Tuning an antibody against a GIY-YIG domain protein

The target is a GIY-YIG domain-containing protein, or possibly just one domain of it. The site combines its C-terminal helix, rich in charged side chains, with neighbouring strands and the aromatic residue that ends the chain.

Target sequence: MFYVYVLKCRDDSLYTGYTNDIKKRLKMHNDGKASKYTRSRRPVKLIAQWPFKNKSEAMKHEIKFKALPRKEKIKSIERCF

The binder is an antibody Fv, made of heavy chain (HC) and light chain (LC) variable domains.

Starting design: VH: QVQLVQSGAEVKKPGASVKVSCKGSGYSFDDLASHWVRQAPGQRLEWIGEIFPQNDWAYYNQKFKGRVTLTVDISASTAYMELSSLRSEDTAVYYCARLYFGISVNENRFVWGQGTLVTVSS VL: DVVMTQSPLSLPVTPGEPASISCRSSQSVQLNEFNNPLNWYLQKPGQSPQLLIYGASIRHSGVPDRFSGSGSGTDFTLKISRVEAEDVGVYYCMQGYQDPWTFGQGTKVEIK

Co-folded model of the target and the binder:
Amino acid sequence: MFYVYVLKCRDDSLYTGYTNDIKKRLKMHNDGKASKYTRSRRPVKLIAQWPFKNKSEAMKHEIKFKALPRKEKIKSIERCF
Amino acid sequence: QVQLVQSGAEVKKPGASVKVSCKGSGYSFDDLASHWVRQAPGQRLEWIGEIFPQNDWAYYNQKFKGRVTLTVDISASTAYMELSSLRSEDTAVYYCARLYFGISVNENRFVWGQGTLVTVSS
Amino acid sequence: DVVMTQSPLSLPVTPGEPASISCRSSQSVQLNEFNNPLNWYLQKPGQSPQLLIYGASIRHSGVPDRFSGSGSGTDFTLKISRVEAEDVGVYYCMQGYQDPWTFGQGTKVEIK
């Protein structure tokens, strides 16, 4: 099971990634061990996650999501609620 | 603690307009939408629309086309719903609702206001 | 619009017994195999609605584990493993797949 996830950074920017272990990956981000982008923008909040069958499907969704304008990213997140 | 506090009950005549306010406490409005939902007596919930804090980003249920206007005053952390050309069938409790992000997805909260009764009678 | 149909519309239950509520959509509300923007709300008497389940099967924060959701596509189920007195109220399903968001008719759960 892979996940696409979205972090809200301290500066209100959004970071999108994928992982097979959300809990571990979020800890790595907040420990400053995951990405140069999020390291300087800690703490980060996990605001969305979407499960996928495998890595390939998660990567496809991540690419599509990253290309969305911010407002469409937010609307997509809200559909989960 | 996050709360949405709505304006008080209204009694209106057919053909009038009503404007309901929804004030958030504890946090300023961010990018997340304010949703408006109504419930007529004994009826199901009905989505009216949503508005994102930027002025041009409102989405409406077409059932209310031309009669509803959603606005946000970001500096006051307040969303507004105005419904015009009121009819007796618009008598309902009107709710606002918003998503608030927590530290993690498991702590995100979808919060409802207390509701505002709008009564339309001749 | 996507029509949401609940059954039963009235569900009297004995405390401690299970309850099951069905929700069917007029078209698929599935984004993919795992992502179903189908929510369940409880409206207790005199209160605003409260979110119980989102994504068809995910419990909202603070919701007891006696509540579970399942289903995909067009057929969804909310189960309460052991009904308690505090569970009385009207349960609604809602689809968030496309605008407008639409709700089911509601299922009134009450203690008999």

Binder residues carry HC or LC, target residues have no prefix, and numbering runs sequentially along each chain. All structures and outcomes here are computed rather than measured, so every verdict on binding is a prediction. Each variant is built from and compared with the template, the best design so far.

Does HC V105L improve binding, or is it a liability? Prediction: neither, it is about neutral. In CDR-H3, valine lies against L46, I47 and A48 and makes a backbone hydrogen bond with L46. Leucine loses that bond and trades A48 for Q49, but still covers L46 and I47, which may be enough. The template keeps valine.

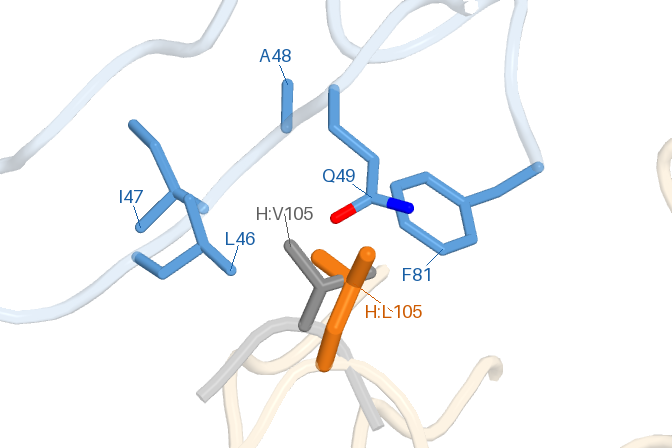
HC V105L near L46, I47, A48 and Q49, with the old side chain gray, the new one orange and target residues blue. These views use one predicted model apiece and draw its polar contacts as dashes; a bond that most other predictions lack is treated as absent in the text.

Does HC A33K compromise binding? Prediction: yes, it does. The backbone of this CDR-H1 alanine hydrogen bonds to E78. Lysine might seem a natural partner for glutamate, but the variant cannot be placed reliably on the target. Crowding is a possible cause, and alanine stays.

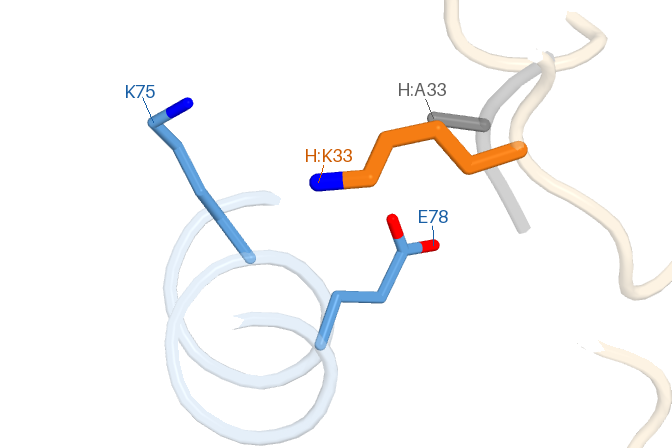
HC A33K laid onto the template's pose, beside K75 and E78.

Does HC L99I outperform the template? Prediction: no, it underperforms. This CDR-H3 leucine rests against F81, the target's last residue. Isoleucine branches closer to the backbone and may fit less well, though there is no trustworthy pose to check. Leucine stays.

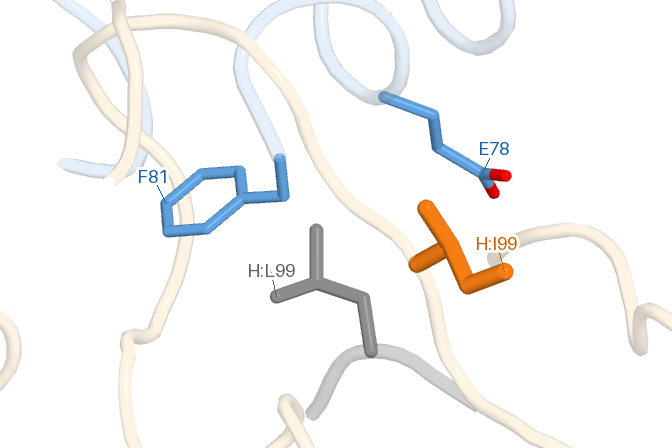
HC L99I laid onto the template's pose, beside E78 and F81.

How does HC S104Y rate for binding? Prediction: neutral, most likely. The CDR-H3 serine only grazes L46, whereas tyrosine reaches L26. The new hydrophobic contact brings no clear advantage, and the replacement is set aside.

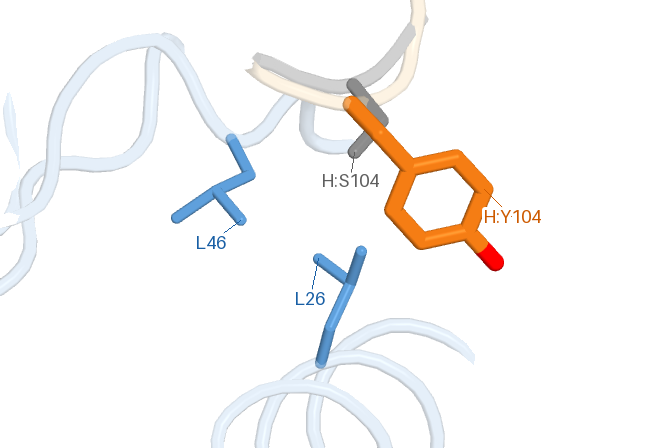
HC S104Y with L26 and L46.

Does HC F110W lose or gain affinity? Prediction: it gains affinity. Phenylalanine in this CDR-H3 position scarcely reaches F81. Tryptophan presses against both E78 and F81 and hydrogen bonds to the F81 backbone, suggesting that its larger ring and NH donor suit the end of the helix. Nearby contacts rearrange: HC H35 settles against E78, while HC L32 and HC A33 let go of it. This variant becomes the template.

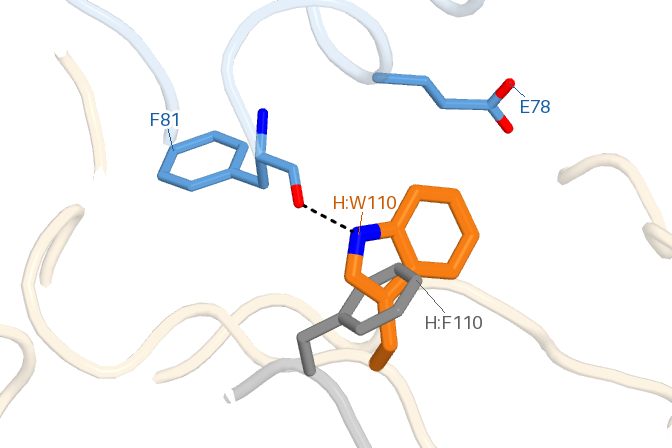
HC F110W with E78 and F81.

Is LC G96D a good or bad idea? Prediction: a bad idea, as binding drops. The CDR-L3 glycine hardly meets R79, and aspartate leans against it without forming a salt bridge. Elsewhere, HC V105 loses its backbone bond to L46, LC N35 its packing with P51, and LC N39 its packing with F81. These losses may outweigh the added contact, and aspartate is dropped.

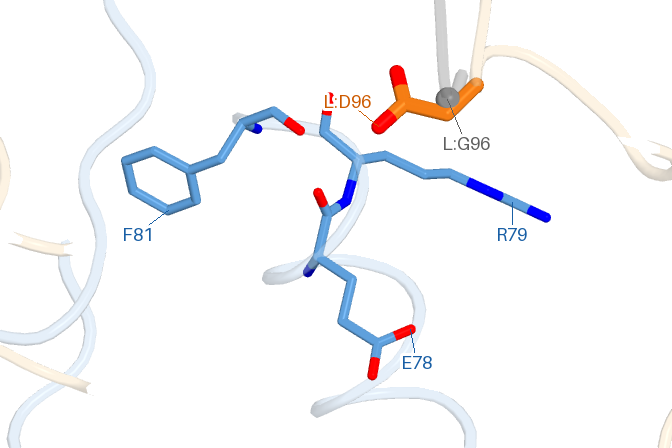
LC G96D with E78, R79 and F81.

Does LC G96T improve binding, or is it a liability? Prediction: it improves binding. Threonine also fills the space beside R79, but adds hydrogen bonds involving its own backbone and that of R79. LC W101 now meets E78 and R79, and LC L51 meets F81. Since aspartate touches R79 too, the benefit seems to come from a neutral residue with suitable hydrogen bonding geometry. Threonine joins the template.

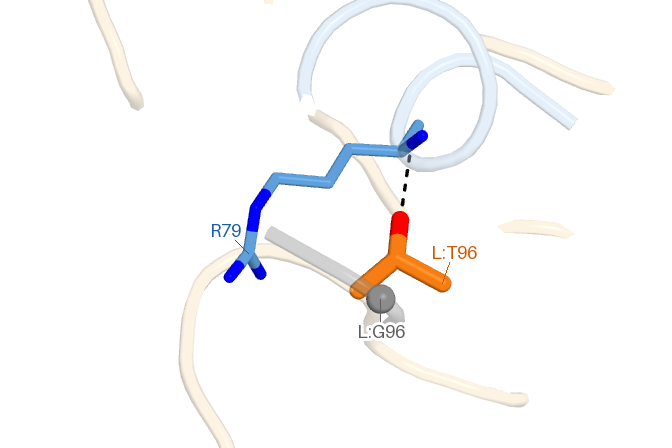
LC G96T with R79.

Does HC F101W compromise binding? Prediction: yes, it does. Either ring in this CDR-H3 position lies against K8, I47 and I77, but the backbone hydrogen bond to K45 disappears with tryptophan. The extra bulk may nudge the loop out of place. Phenylalanine stays.

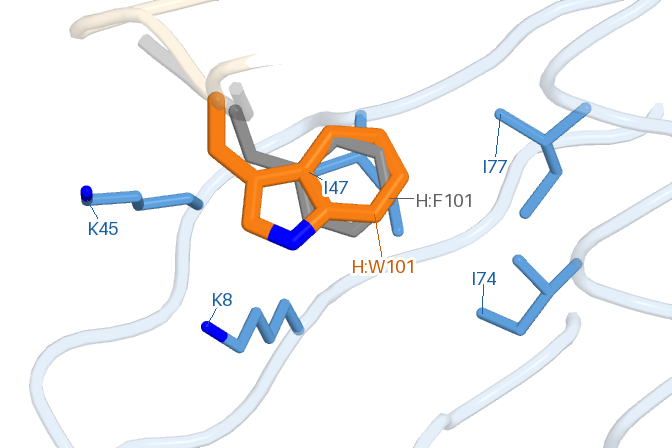
HC F101W with K8, K45, I47 and I77.

Does LC P37Y outperform the template? Prediction: yes, it does. The CDR-L1 proline only brushes R79. Tyrosine extends along R79 and C80 and hydrogen bonds to W50, plausibly helping by engaging helix and strand at once. It is carried forward.

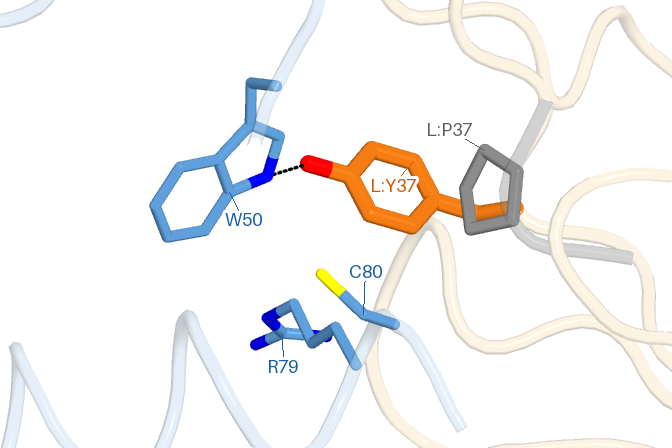
LC P37Y with W50, R79 and C80.

How does HC W110Y rate for binding? Prediction: very harmful, most likely. Tryptophan's contacts with E78 and F81 vanish, and tyrosine finds no stable partner. The pose shifts, drawing HC W57 against R70 and I74 and breaking the salt bridge from HC D31 to R70. A ring with a hydrogen bond donor is apparently not enough without tryptophan's shape, so tryptophan stays.

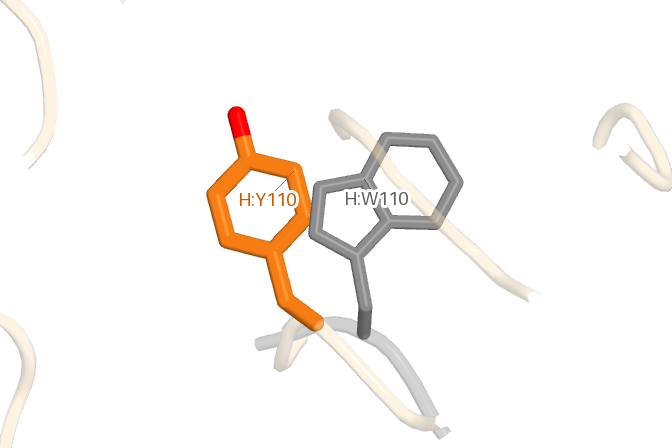
HC W110Y, with the template laid onto the variant's pose.

Does LC N35Y lose or gain affinity? Prediction: it gains affinity. This CDR-L1 asparagine touches W50 and P51 and hydrogen bonds to the P51 backbone. Tyrosine gives up the bond but keeps both neighbours, and LC L31 now also reaches W50. A broad aromatic face probably suits these ring-shaped residues better than a small amide does. Tyrosine enters the template.

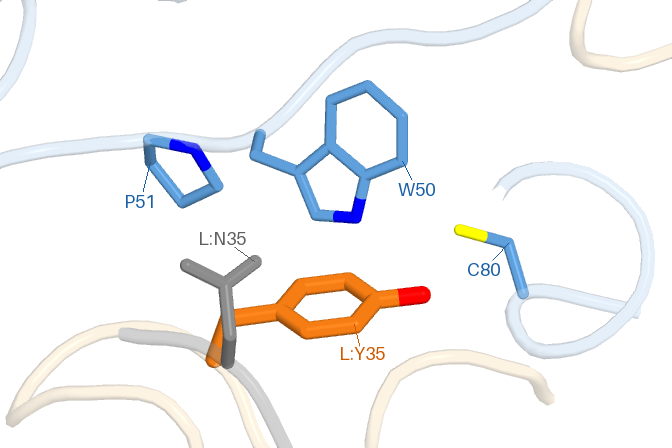
LC N35Y with W50, P51 and C80.

Is HC N108K a good or bad idea? Prediction: a bad idea, as binding drops sharply. The CDR-H3 asparagine hydrogen bonds to the I47 backbone and rests against F81. Lysine touches both residues but loses the bond. HC V105 also comes away from L46, and HC F101 from I77, suggesting that the short amide anchors the loop along the strand. Asparagine stays.

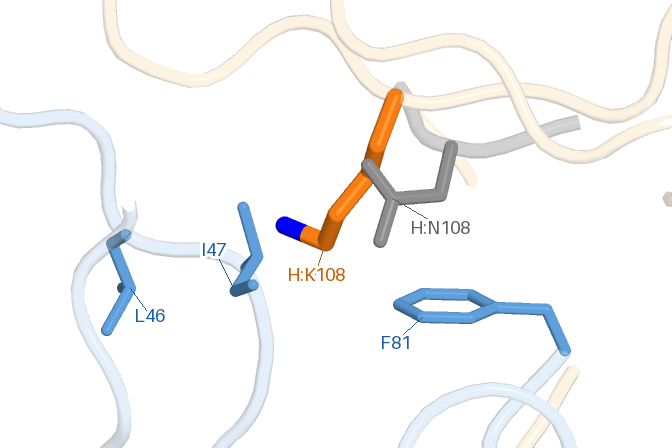
HC N108K with L46, I47 and F81.

Does LC L31M improve binding, or is it a liability? Prediction: neither, it is about neutral. Leucine in CDR-L1 contacts W50 and H61, while methionine contacts W50 and F52. This looks like an even trade between similar hydrophobic side chains, and the template is unchanged.

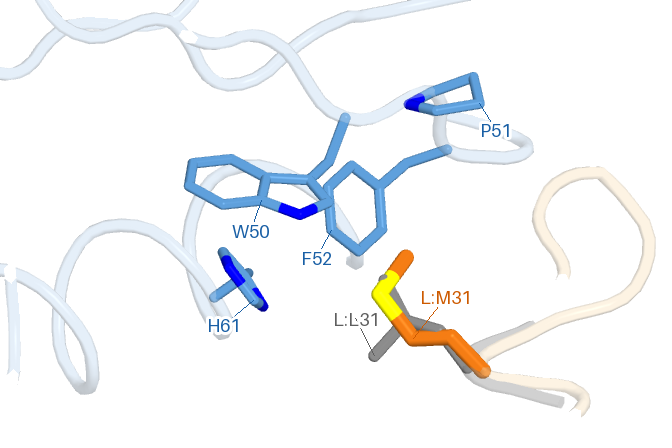
LC L31M with W50, F52 and H61.

Does HC D31N compromise binding? Prediction: no, it roughly matches the template. The CDR-H1 aspartate forms a salt bridge with R70, whereas asparagine only skims D12, R70 and I74. The bridge from HC D30 to K8 goes too. These charge pairs may contribute little, perhaps because water competes for them. Aspartate is retained.

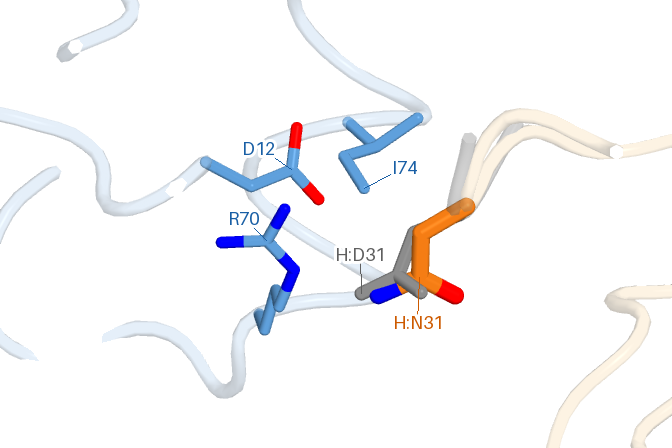
HC D31N with D12, R70 and I74.

Does LC E33P outperform the template? Prediction: no, they perform alike. The CDR-L1 glutamate lies against K53, and proline makes no lasting contact with the target. That interaction appears dispensable, but with nothing gained, glutamate stays.

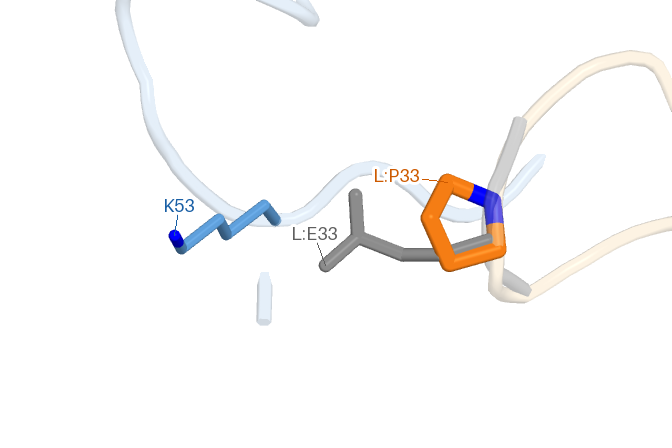
LC E33P with K53.

How does LC W101L rate for binding? Prediction: neutral, most likely. The CDR-L3 tryptophan covers E78 and R79, and the smaller leucine reaches only R79. HC E50 switches its salt bridge from K75 to R79, which may offset the lost packing. The template keeps tryptophan.

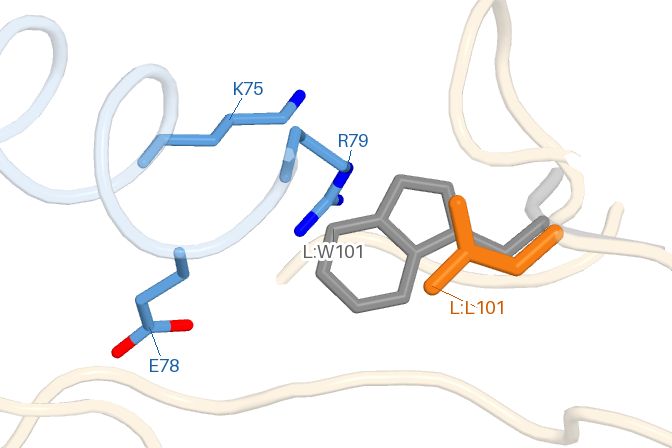
LC W101L with K75, E78 and R79.

Does LC Y35W lose or gain affinity? Prediction: neither, to any clear degree. Tryptophan keeps tyrosine's contacts with W50 and P51 and extends to C80. Tyrosine seems already to supply the aromatic surface this patch can use, and it stays.

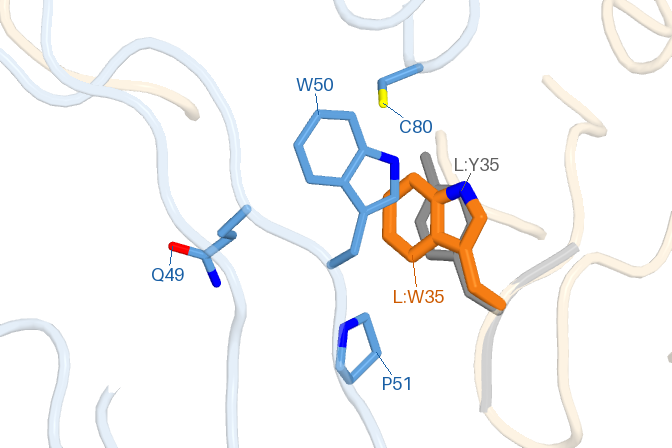
LC Y35W with W50, P51 and C80.

The best design overall combines HC F110W with LC N35Y/P37Y/G96T. It is predicted to bind far better than the start, and its interface is modelled with confidence.

Final design: VH: QVQLVQSGAEVKKPGASVKVSCKGSGYSFDDLASHWVRQAPGQRLEWIGEIFPQNDWAYYNQKFKGRVTLTVDISASTAYMELSSLRSEDTAVYYCARLYFGISVNENRWVWGQGTLVTVSS VL: DVVMTQSPLSLPVTPGEPASISCRSSQSVQLNEFYNYLNWYLQKPGQSPQLLIYGASIRHSGVPDRFSGSGSGTDFTLKISRVEAEDVGVYYCMQTYQDPWTFGQGTKVEIK

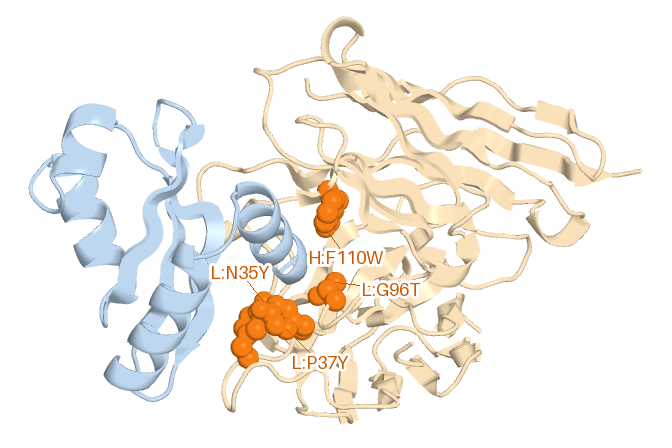
The final complex, with the target pale blue, the binder pale orange and the side chains of HC F110W and LC N35Y/P37Y/G96T as orange spheres.

The predictions favor a binder that wraps closely around the target's C-terminal end, from E78 to F81. That means tryptophan at HC 110 for packing and a hydrogen bond to the backbone, leucine at HC 99, and a small, neutral threonine at LC 96 beside R79. Around W50 and P51 they favor aromatic rings: tyrosine at LC 37 to span strand and helix, and tyrosine or tryptophan at LC 35. Along K45 to I47, they favor phenylalanine at HC 101 and asparagine at HC 108, which appear to preserve the hydrogen bonding of CDR-H3.

The replacements tried at HC 31, 104 and 105 and at LC 31, 33 and 101 make little predicted difference. Those to avoid are lysine at HC 33 or HC 108, aspartate at LC 96, isoleucine at HC 99, tryptophan at HC 101 and tyrosine at HC 110. Although the site is highly charged, the predictions reward close fit and well-placed hydrogen bonds more than added charge.